# Substitutions in a minibinder against an Immunity protein 35 domain-containing protein

The target is an Immunity protein 35 domain-containing protein from Streptosporangiaceae.

Target sequence: MTLDTRYLDERLAYLGGQLRRIDQAIAALSLLAIARRVRTVRPEAVTVGLAWSKDGDCLIPDGYYTADGRRIGYSADGACLDEDLWRSDSWETRLDATLGPYCAELTEINQEVWGAVTDDTDPESGMLLDGATRLKIDEVLAGGEPVLRLTERIMIAWRRWRARTASTSESGH

Starting binder: MSDETDEEIEENMIALAAAARALYKEFKKAKKNGGDEEELEEMIEMLKFMIEALDKFLKLLKE

Predicted structure:
Amino acid sequence: MTLDTRYLDERLAYLGGQLRRIDQAIAALSLLAIARRVRTVRPEAVTVGLAWSKDGDCLIPDGYYTADGRRIGYSADGACLDEDLWRSDSWETRLDATLGPYCAELTEINQEVWGAVTDDTDPESGMLLDGATRLKIDEVLAGGEPVLRLTERIMIAWRRWRARTASTSESGH
Amino acid sequence: MSDETDEEIEENMIALAAAARALYKEFKKAKKNGGDEEELEEMIEMLKFMIEALDKFLKLLKE
Repeated sequence: MTLDTRYLDERLAYLGGQLRRIDQAIAALSLLAIARRVRTVRPEAVTVGLAWSKDGDCLIPDGYYTADGRRIGYSADGACLDEDLWRSDSWETRLDATLGPYCAELTEINQEVWGAVTDDTDPESGMLLDGATRLKIDEVLAGGEPVLRLTERIMIAWRRWRARTASTSESGH
Repeated sequence: MSDETDEEIEENMIALAAAARALYKEFKKAKKNGGDEEELEEMIEMLKFMIEALDKFLKLLKE
């Protein structure tokens, strides 16, 4: 018996489109969570650096910057000015860890559902990430009111963020 | 709903979305490998259920 499952392709395409929309919403929530967590810890931050990991397989936090482009905790010429940054549990290390799950969601959505193909040298491809390496906190926070309320509610327990009963990833956008 | 309930909803939504993405990929793999029609239909119905649940989570969080 020859199995003809082409009707399932149409159903999958419809459901894939719905999953893409959900992924857009989750990506927006992840961006809002990043912006709010950074604003809470470092109110002087204007941008958050996001960079591809050394292997090019995930977005990770890459510094927090004031309006004049200076990395918080460092001098204009890159010298570390903040002794807390020498600690293994510094404010920056803890904030980076807090953002990790949100960065992981952005990576997964960008690579899996959006069909974005980036080479290892150009991570700019995501629908919600505009620009190469910097997230503008105020532009993200200007998002819709329902998304802002949701981000406030999810800022607290990143350790519970991980889904232990499912392989870790939408509701996109 | 309490703030703790909203956090549980958000955590469950993220986990469910990850599962839905995985099932989407598993369906394509199973169809390519010649899975039988009944199995493929079960996967599609499960994916539909997951997406409908995700939509409900999103609506709850907007309110």

All structures and binding effects described here are computed, not measured.

## Trial 1: A15E and E41D

In the starting binder, our first parent, Ala15 has no lasting target contact, while Glu41 hydrogen-bonds to target Tyr7. The thing to know about this pair is that it greatly weakens the predicted interaction. The binder repositions, Glu15 finds no partner, and Asp41 only grazes target Leu8. Aspartate may be too short to reach Tyr7, though either substitution could be responsible.

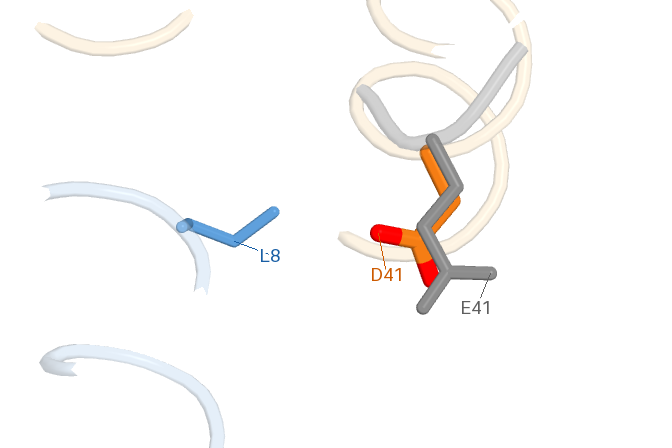
E41D near target Leu8, with the parent overlaid on the new pose; in close-ups the old side chain is gray, the new one orange and target residues blue. These views use one predicted model apiece and draw its polar contacts as dashes; a bond that most other predictions lack is treated as absent in the text.

## Trial 2: E7V and R21L

Binder Glu7 has no regular partner, whereas binder Arg21 forms salt bridges with target Asp23 and Glu105. Together, these substitutions strongly disfavor predicted binding. No reliable bound arrangement emerges. Leucine cannot pair with those acids, which is a plausible cause.

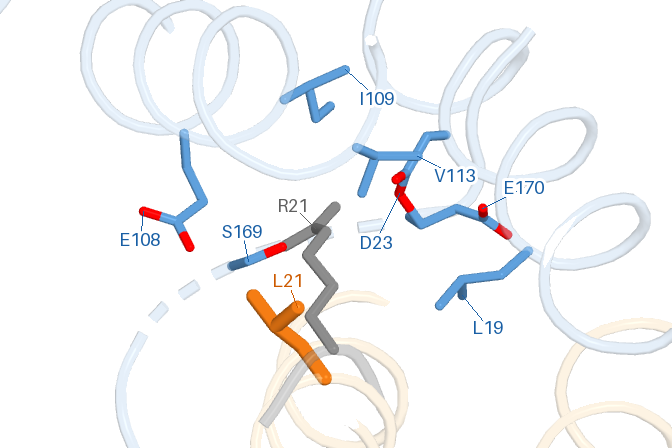
R21L overlaid on the parent's pose, near target Leu19, Asp23, Glu108 and Ile109.

## Trial 3: A17G and K31W

Binder Ala17 brushes target Ile26, and binder Lys31 lies against target Thr5 and forms a salt bridge with Asp9. I'd call this pair a heavy loser for predicted binding. The binder shifts, and Trp31 meets target Leu8 while binder Leu40 loses it. The missing salt bridge may matter, as may glycine's tendency to loosen a helix.

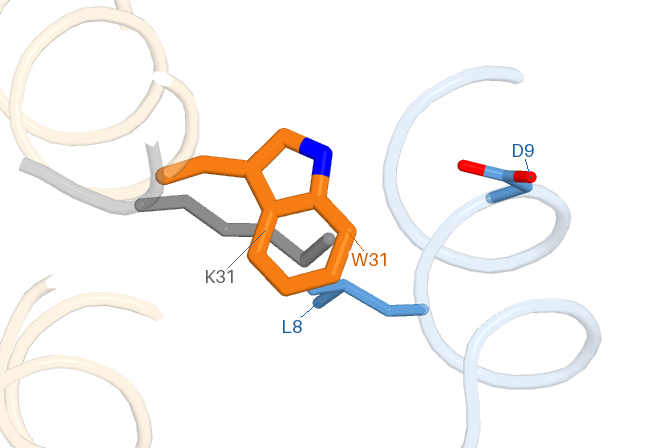
K31W beside target Leu8 and Asp9, with the parent overlaid on the new pose.

## Trial 4: D6F and L61N

Neither Asp6 in the binder's first helix nor Leu61 in its second consistently touches the target. With both replaced, the binder is predicted to underperform the parent. It settles differently, with Phe6 against target Arg36 and Asn61 unengaged. These contacts do not explain the decline.

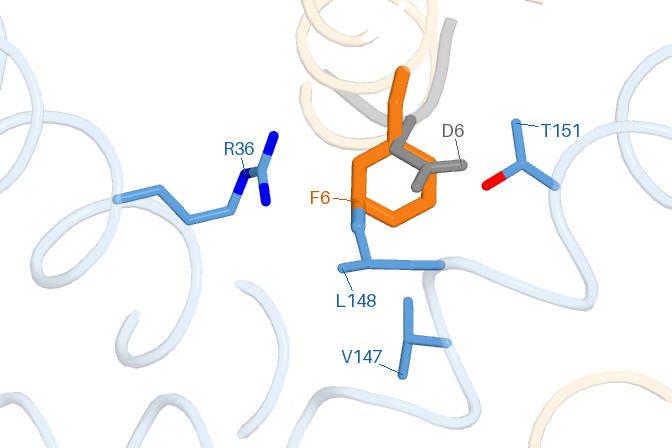
D6F near target Arg36, Val147, Leu148 and Thr151, with the parent overlaid on the new pose.

## Trial 5: E7L and K62Y

Binder Glu7 and Lys62 both lack stable target contacts. The pair of substitutions weakens the modelled interaction. Neither new side chain engages, and the binder moves: its Glu11 gains a salt bridge with target Arg37, but its Leu58 leaves target Ile22. Losing that hydrophobic contact may contribute.

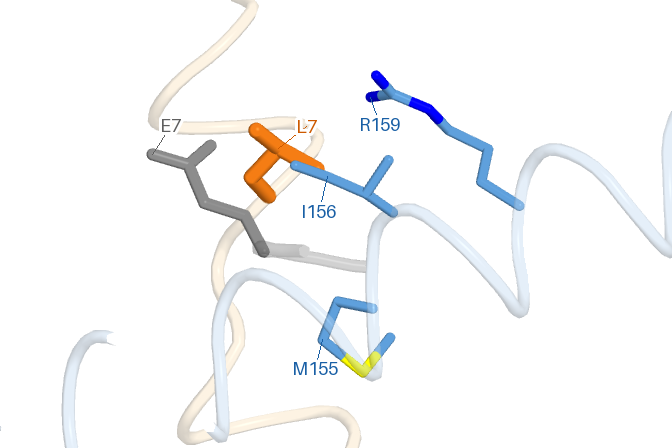
E7L near target Met155, Ile156 and Arg159, with the parent overlaid on the new pose.

## Trial 6: E7V and A18T

Like Glu7, binder Ala18 has no regular target partner. These substitutions have an essentially neutral influence on predicted binding. Val7 stays free, Thr18 skims target Glu105, and binder Ile51 loses target Gln18. Since E7V is tolerated here, R21L becomes the likelier cause of the loss in trial 2.

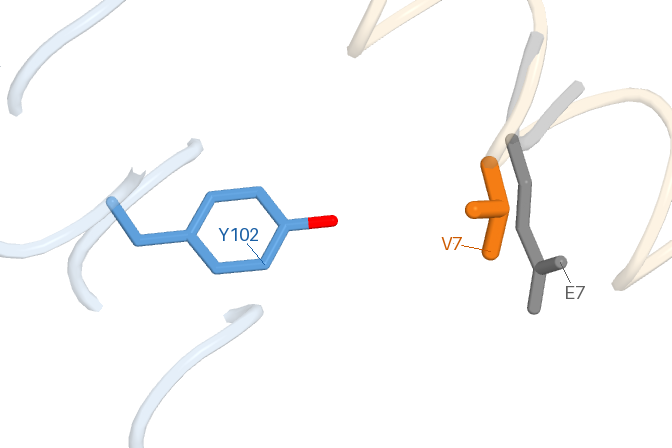
E7V near target Tyr102, with the parent overlaid on the new pose.

## Trial 7: R21D and Y24F

Binder Arg21 bridges target Asp23 and Glu105, while binder Tyr24 rests on target Leu12 and Gly16. I'd call this combination a major loser in the predictions. The complex has no dependable model. Aspartate would face acids that repel it, although removing the tyrosine hydroxyl may also cost something.

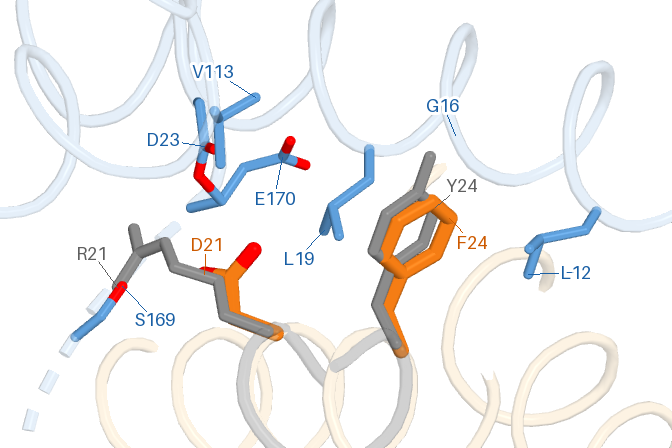
R21D and Y24F overlaid on the parent's pose, near target Leu12, Gly16, Leu19 and Asp23.

## Trial 8: I14F and K28V

In the binder's first helix, Ile14 touches target Glu105 and Lys28 touches target Leu12. With both substitutions in place, the binder is predicted to far outperform the parent, and it becomes the new parent.

Phe14 keeps Glu105 and also reaches target Ile26, Pro101 and Tyr102. Val28 stays on Leu12, and binder Glu10 gains a hydrogen bond to Tyr102, though binder Leu40 loses target Leu8. The aromatic ring probably fills a largely hydrophobic pocket better than isoleucine, but valine also suits a leucine neighbor, so the credit cannot be divided.

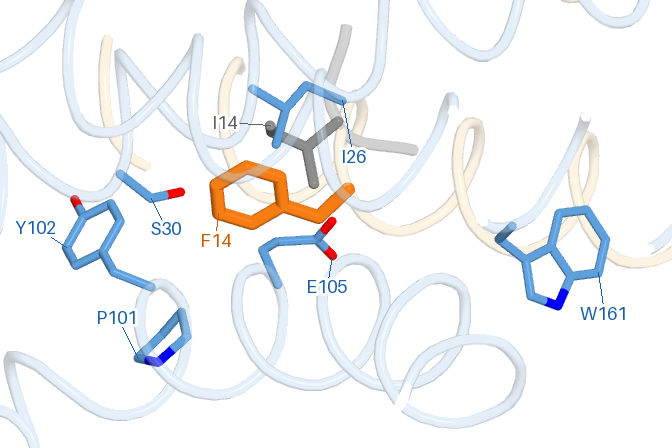
I14F among target Ile26, Pro101, Tyr102, Glu105 and Trp161.

## Trial 9: E41Q

In this parent, binder Glu41 forms a salt bridge with target Arg11. E41Q leaves the predicted interaction about where it was, and is not kept. Gln41 makes only glancing contact with target Tyr7, while binder Tyr24 picks up target Leu15. The salt bridge appears dispensable, perhaps because water competes for such surface charges.

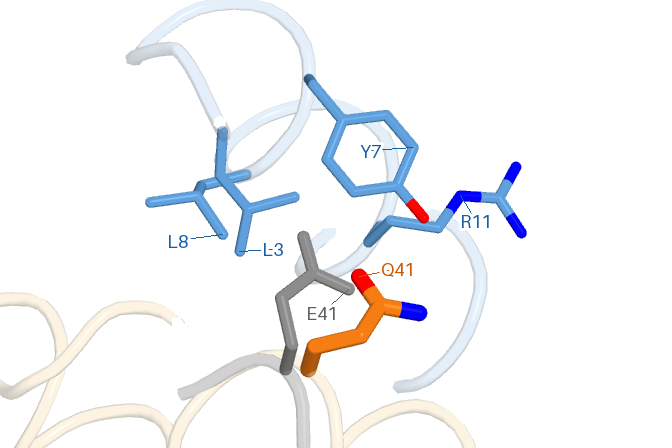
E41Q near target Leu3, Tyr7, Leu8 and Arg11.

## Trial 10: E10Y and A17W

Binder Glu10 touches target Leu29 and hydrogen-bonds to Tyr102, while binder Ala17 just reaches target Ile26. This pair disfavors binding in the model. Tyr10 contacts Tyr102 without the hydrogen bond. Trp17 bonds to target Asp23 and spreads over Ile26, Glu108 and Ile109, but binder Arg21 loses its salt bridge with target Glu105. The added surface may not repay the disrupted polar pairings.

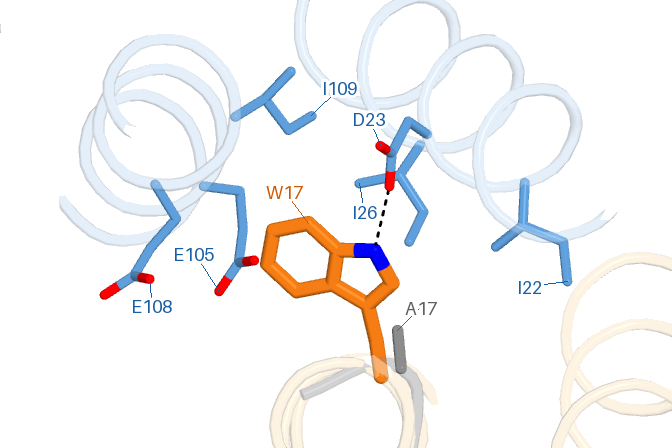
A17W among target Asp23, Ile26, Glu105, Glu108 and Ile109.

## Trial 11: L54D and L61V

On the binder's second helix, Leu54 sits against target Ile22, and Leu61 now meets target Leu29. I'd expect this pair to be a big loser for binding. The binder reorients, leaving Asp54 against Ile22 and Val61 out of contact. Placing a charge on a hydrophobic surface is probably costly, and valine may be too short for Leu29.

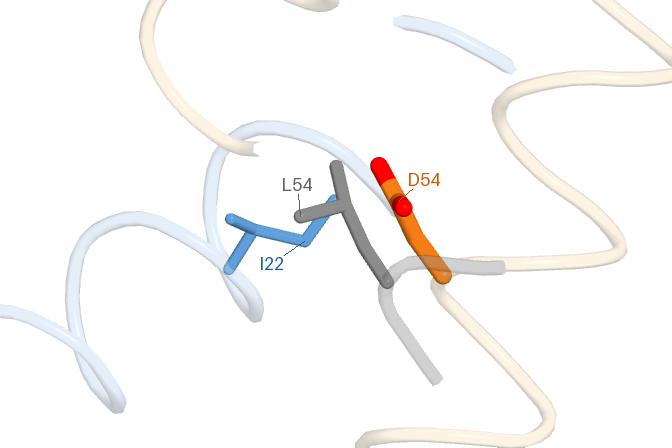
L54D beside target Ile22, with the parent overlaid on the new pose.

## Trial 12: A17L

Binder Ala17 lies at the very edge of contact with target Ile26. With A17L in place, the binder falls far below the parent in predicted binding. Leu17 now presses against Ile26, and binder Ile51 gains target Leu19, so the contacts offer no explanation. Crowding is possible, but size alone is a poor account, since the variant with the larger tryptophan suffered less.

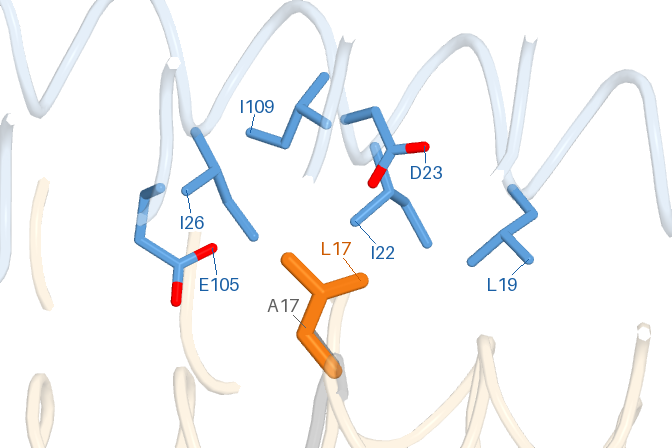
A17L among target Leu19, Ile22, Asp23, Ile26 and Ile109.

## Trial 13: M13R and K25F

Binder Met13 leans on target Ile26, and binder Lys25 lightly contacts target Glu112. These substitutions sharply weaken the computed interaction. Arg13 forms a salt bridge with target Glu105, Phe25 finds no partner, and the binder moves so that its Phe14 also leaves Ile26. A new charge pair seems a poor trade for hydrophobic cover over Ile26.

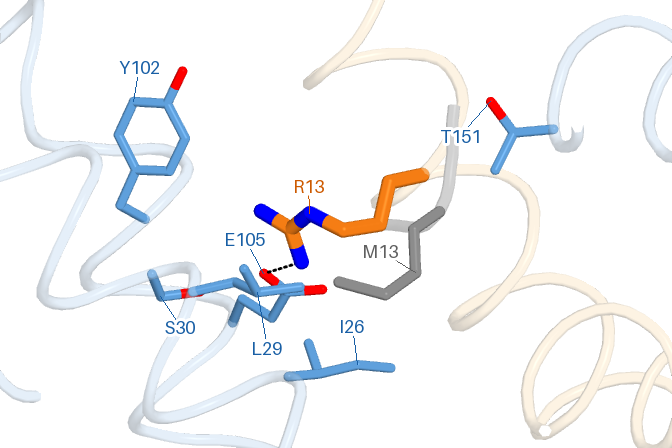
M13R near target Ile26, Leu29, Tyr102 and Glu105, with the parent overlaid on the new pose.

## Trial 14: A19E and L58I

Binder Ala19 makes no sustained target contact, while binder Leu58 touches target Ile22 and Ala25. This pair favors predicted binding and is carried forward in the new parent. Ile58 retains both neighbors and adds target Ile26 and Leu29, and binder Ile51 gains target Leu19. Isoleucine's branching may fit this hydrophobic stretch better. Glu19 remains unpaired, though it could help indirectly.

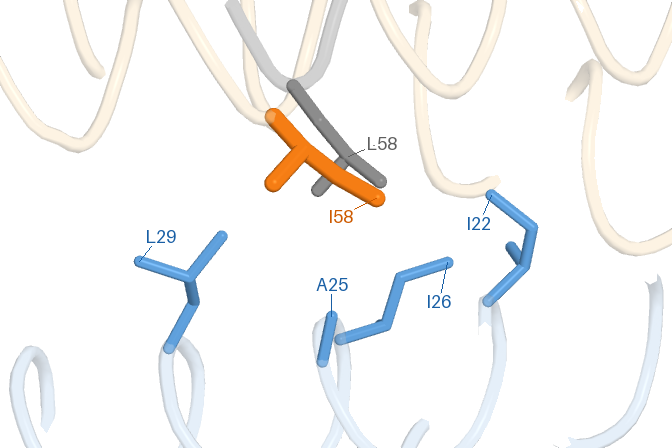
L58I against target Ile22, Ala25, Ile26 and Leu29.

## Trial 15: D55Q

Binder Asp55 forms a salt bridge with the target's Arg21. I'd call D55Q neutral for predicted binding, so the parent stays. Gln55 gives up the bridge and lies against target Ile22, while binder Ile51 moves from target Leu19 to Ile22. The new contacts may offset the loss, or the bridge may contribute little.

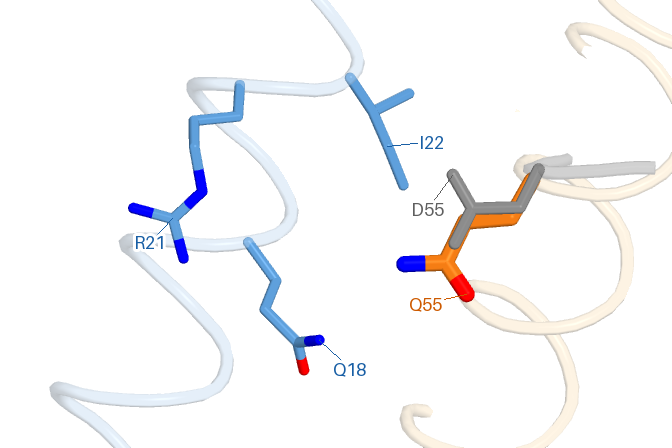
D55Q near target Gln18, Arg21 and Ile22.

## Trial 16: L54M

Binder Leu54 contacts target Ile22. With L54M in place, the binder is expected to underperform the parent. Met54 still touches Ile22, but binder Arg21 loses contact with target Glu112. Given the aspartate variant too, this site may need leucine's shape as well as its hydrophobicity.

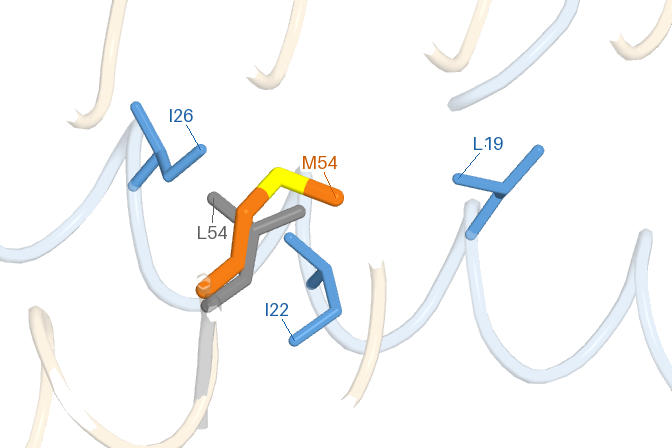
L54M beside target Leu19, Ile22 and Ile26.

## Trial 17: R21H and D55E

The binder's Arg21 bridges target Asp23 and Glu105 and touches Glu112, while its Asp55 pairs with the target's Arg21. Changing both weakens the predicted interaction. His21 hydrogen-bonds to Asp23 and keeps Glu112, but the salt bridges disappear, and Glu55 lies against target Ile22. Because D55Q tolerates losing its bridge, suspicion falls on the shorter, mostly uncharged histidine.

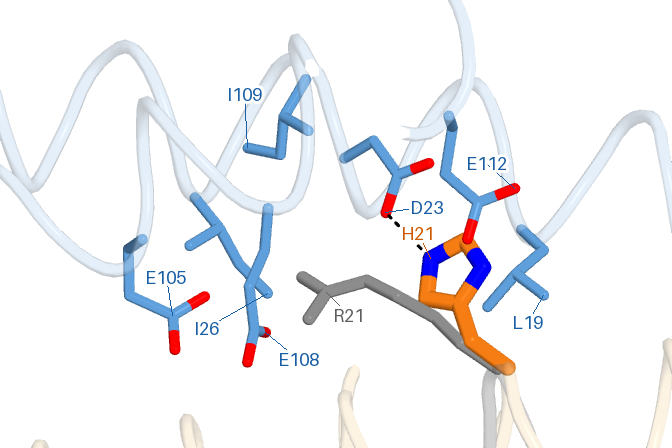
R21H among target Asp23, Glu105, Glu108, Ile109 and Glu112.

## Trial 18: D6R

Binder Asp6, near the start of the first helix, has no persistent target partner. D6R favors predicted binding and is kept. Arg6 sits close to target Arg36, where like charges would ordinarily repel, so the contacts leave this gain unexplained.

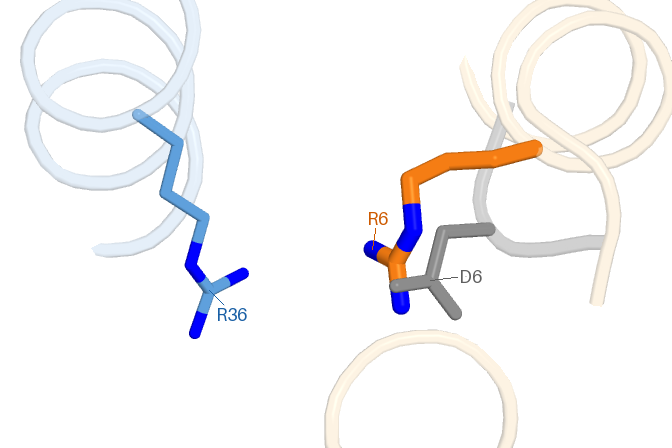
D6R beside target Arg36.

## The resulting binder

The best design carries D6R, I14F, A19E, K28V and L58I. It is predicted to bind far better than the starting binder, with a confidently modelled interface.

Final binder: MSDETREEIEENMFALAAEARALYKEFVKAKKNGGDEEELEEMIEMLKFMIEALDKFIKLLKE

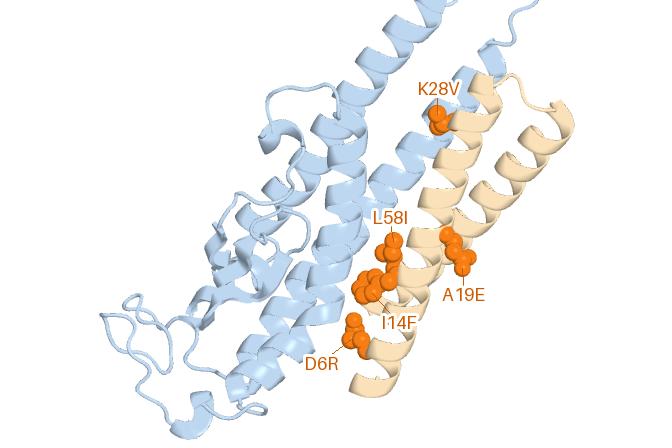
The final complex, with the target pale blue, the binder pale orange and side chains that differ from the start as orange spheres.

## What this target wants from a binder

The predictions favor close hydrophobic coverage of the target helix running from Leu8 to Leu29. Binder Tyr24, Phe27 and Val28 cover target Leu12, while binder Ile44 and Leu47 meet Leu15. Farther along, binder Leu54, Ile58 and Leu61 follow target Ile22, Ala25 and Leu29. Binder Met13 and an aromatic Phe14 cover target Ile26, with the ring extending to Pro101 and Tyr102. The support for Phe14, Val28 and Ile58 comes from paired substitutions.

Among polar contacts, the predictions favor a long, positive arginine at binder position 21, facing target Asp23 and Glu105. Every variant lacking it fares worse, though each also carries another substitution. Binder Glu10 with target Tyr102, and binder Lys31 with target Asp9, also seem worth preserving, whereas the acids at binder positions 41 and 55 can each give way to glutamine. Arginine is favored at binder position 6 for reasons that remain unclear.

The models argue against replacing binder Ala17 or Leu54, putting charges against the hydrophobic surface around target Ile22 and Ile26, and adding bulk simply to make more contacts.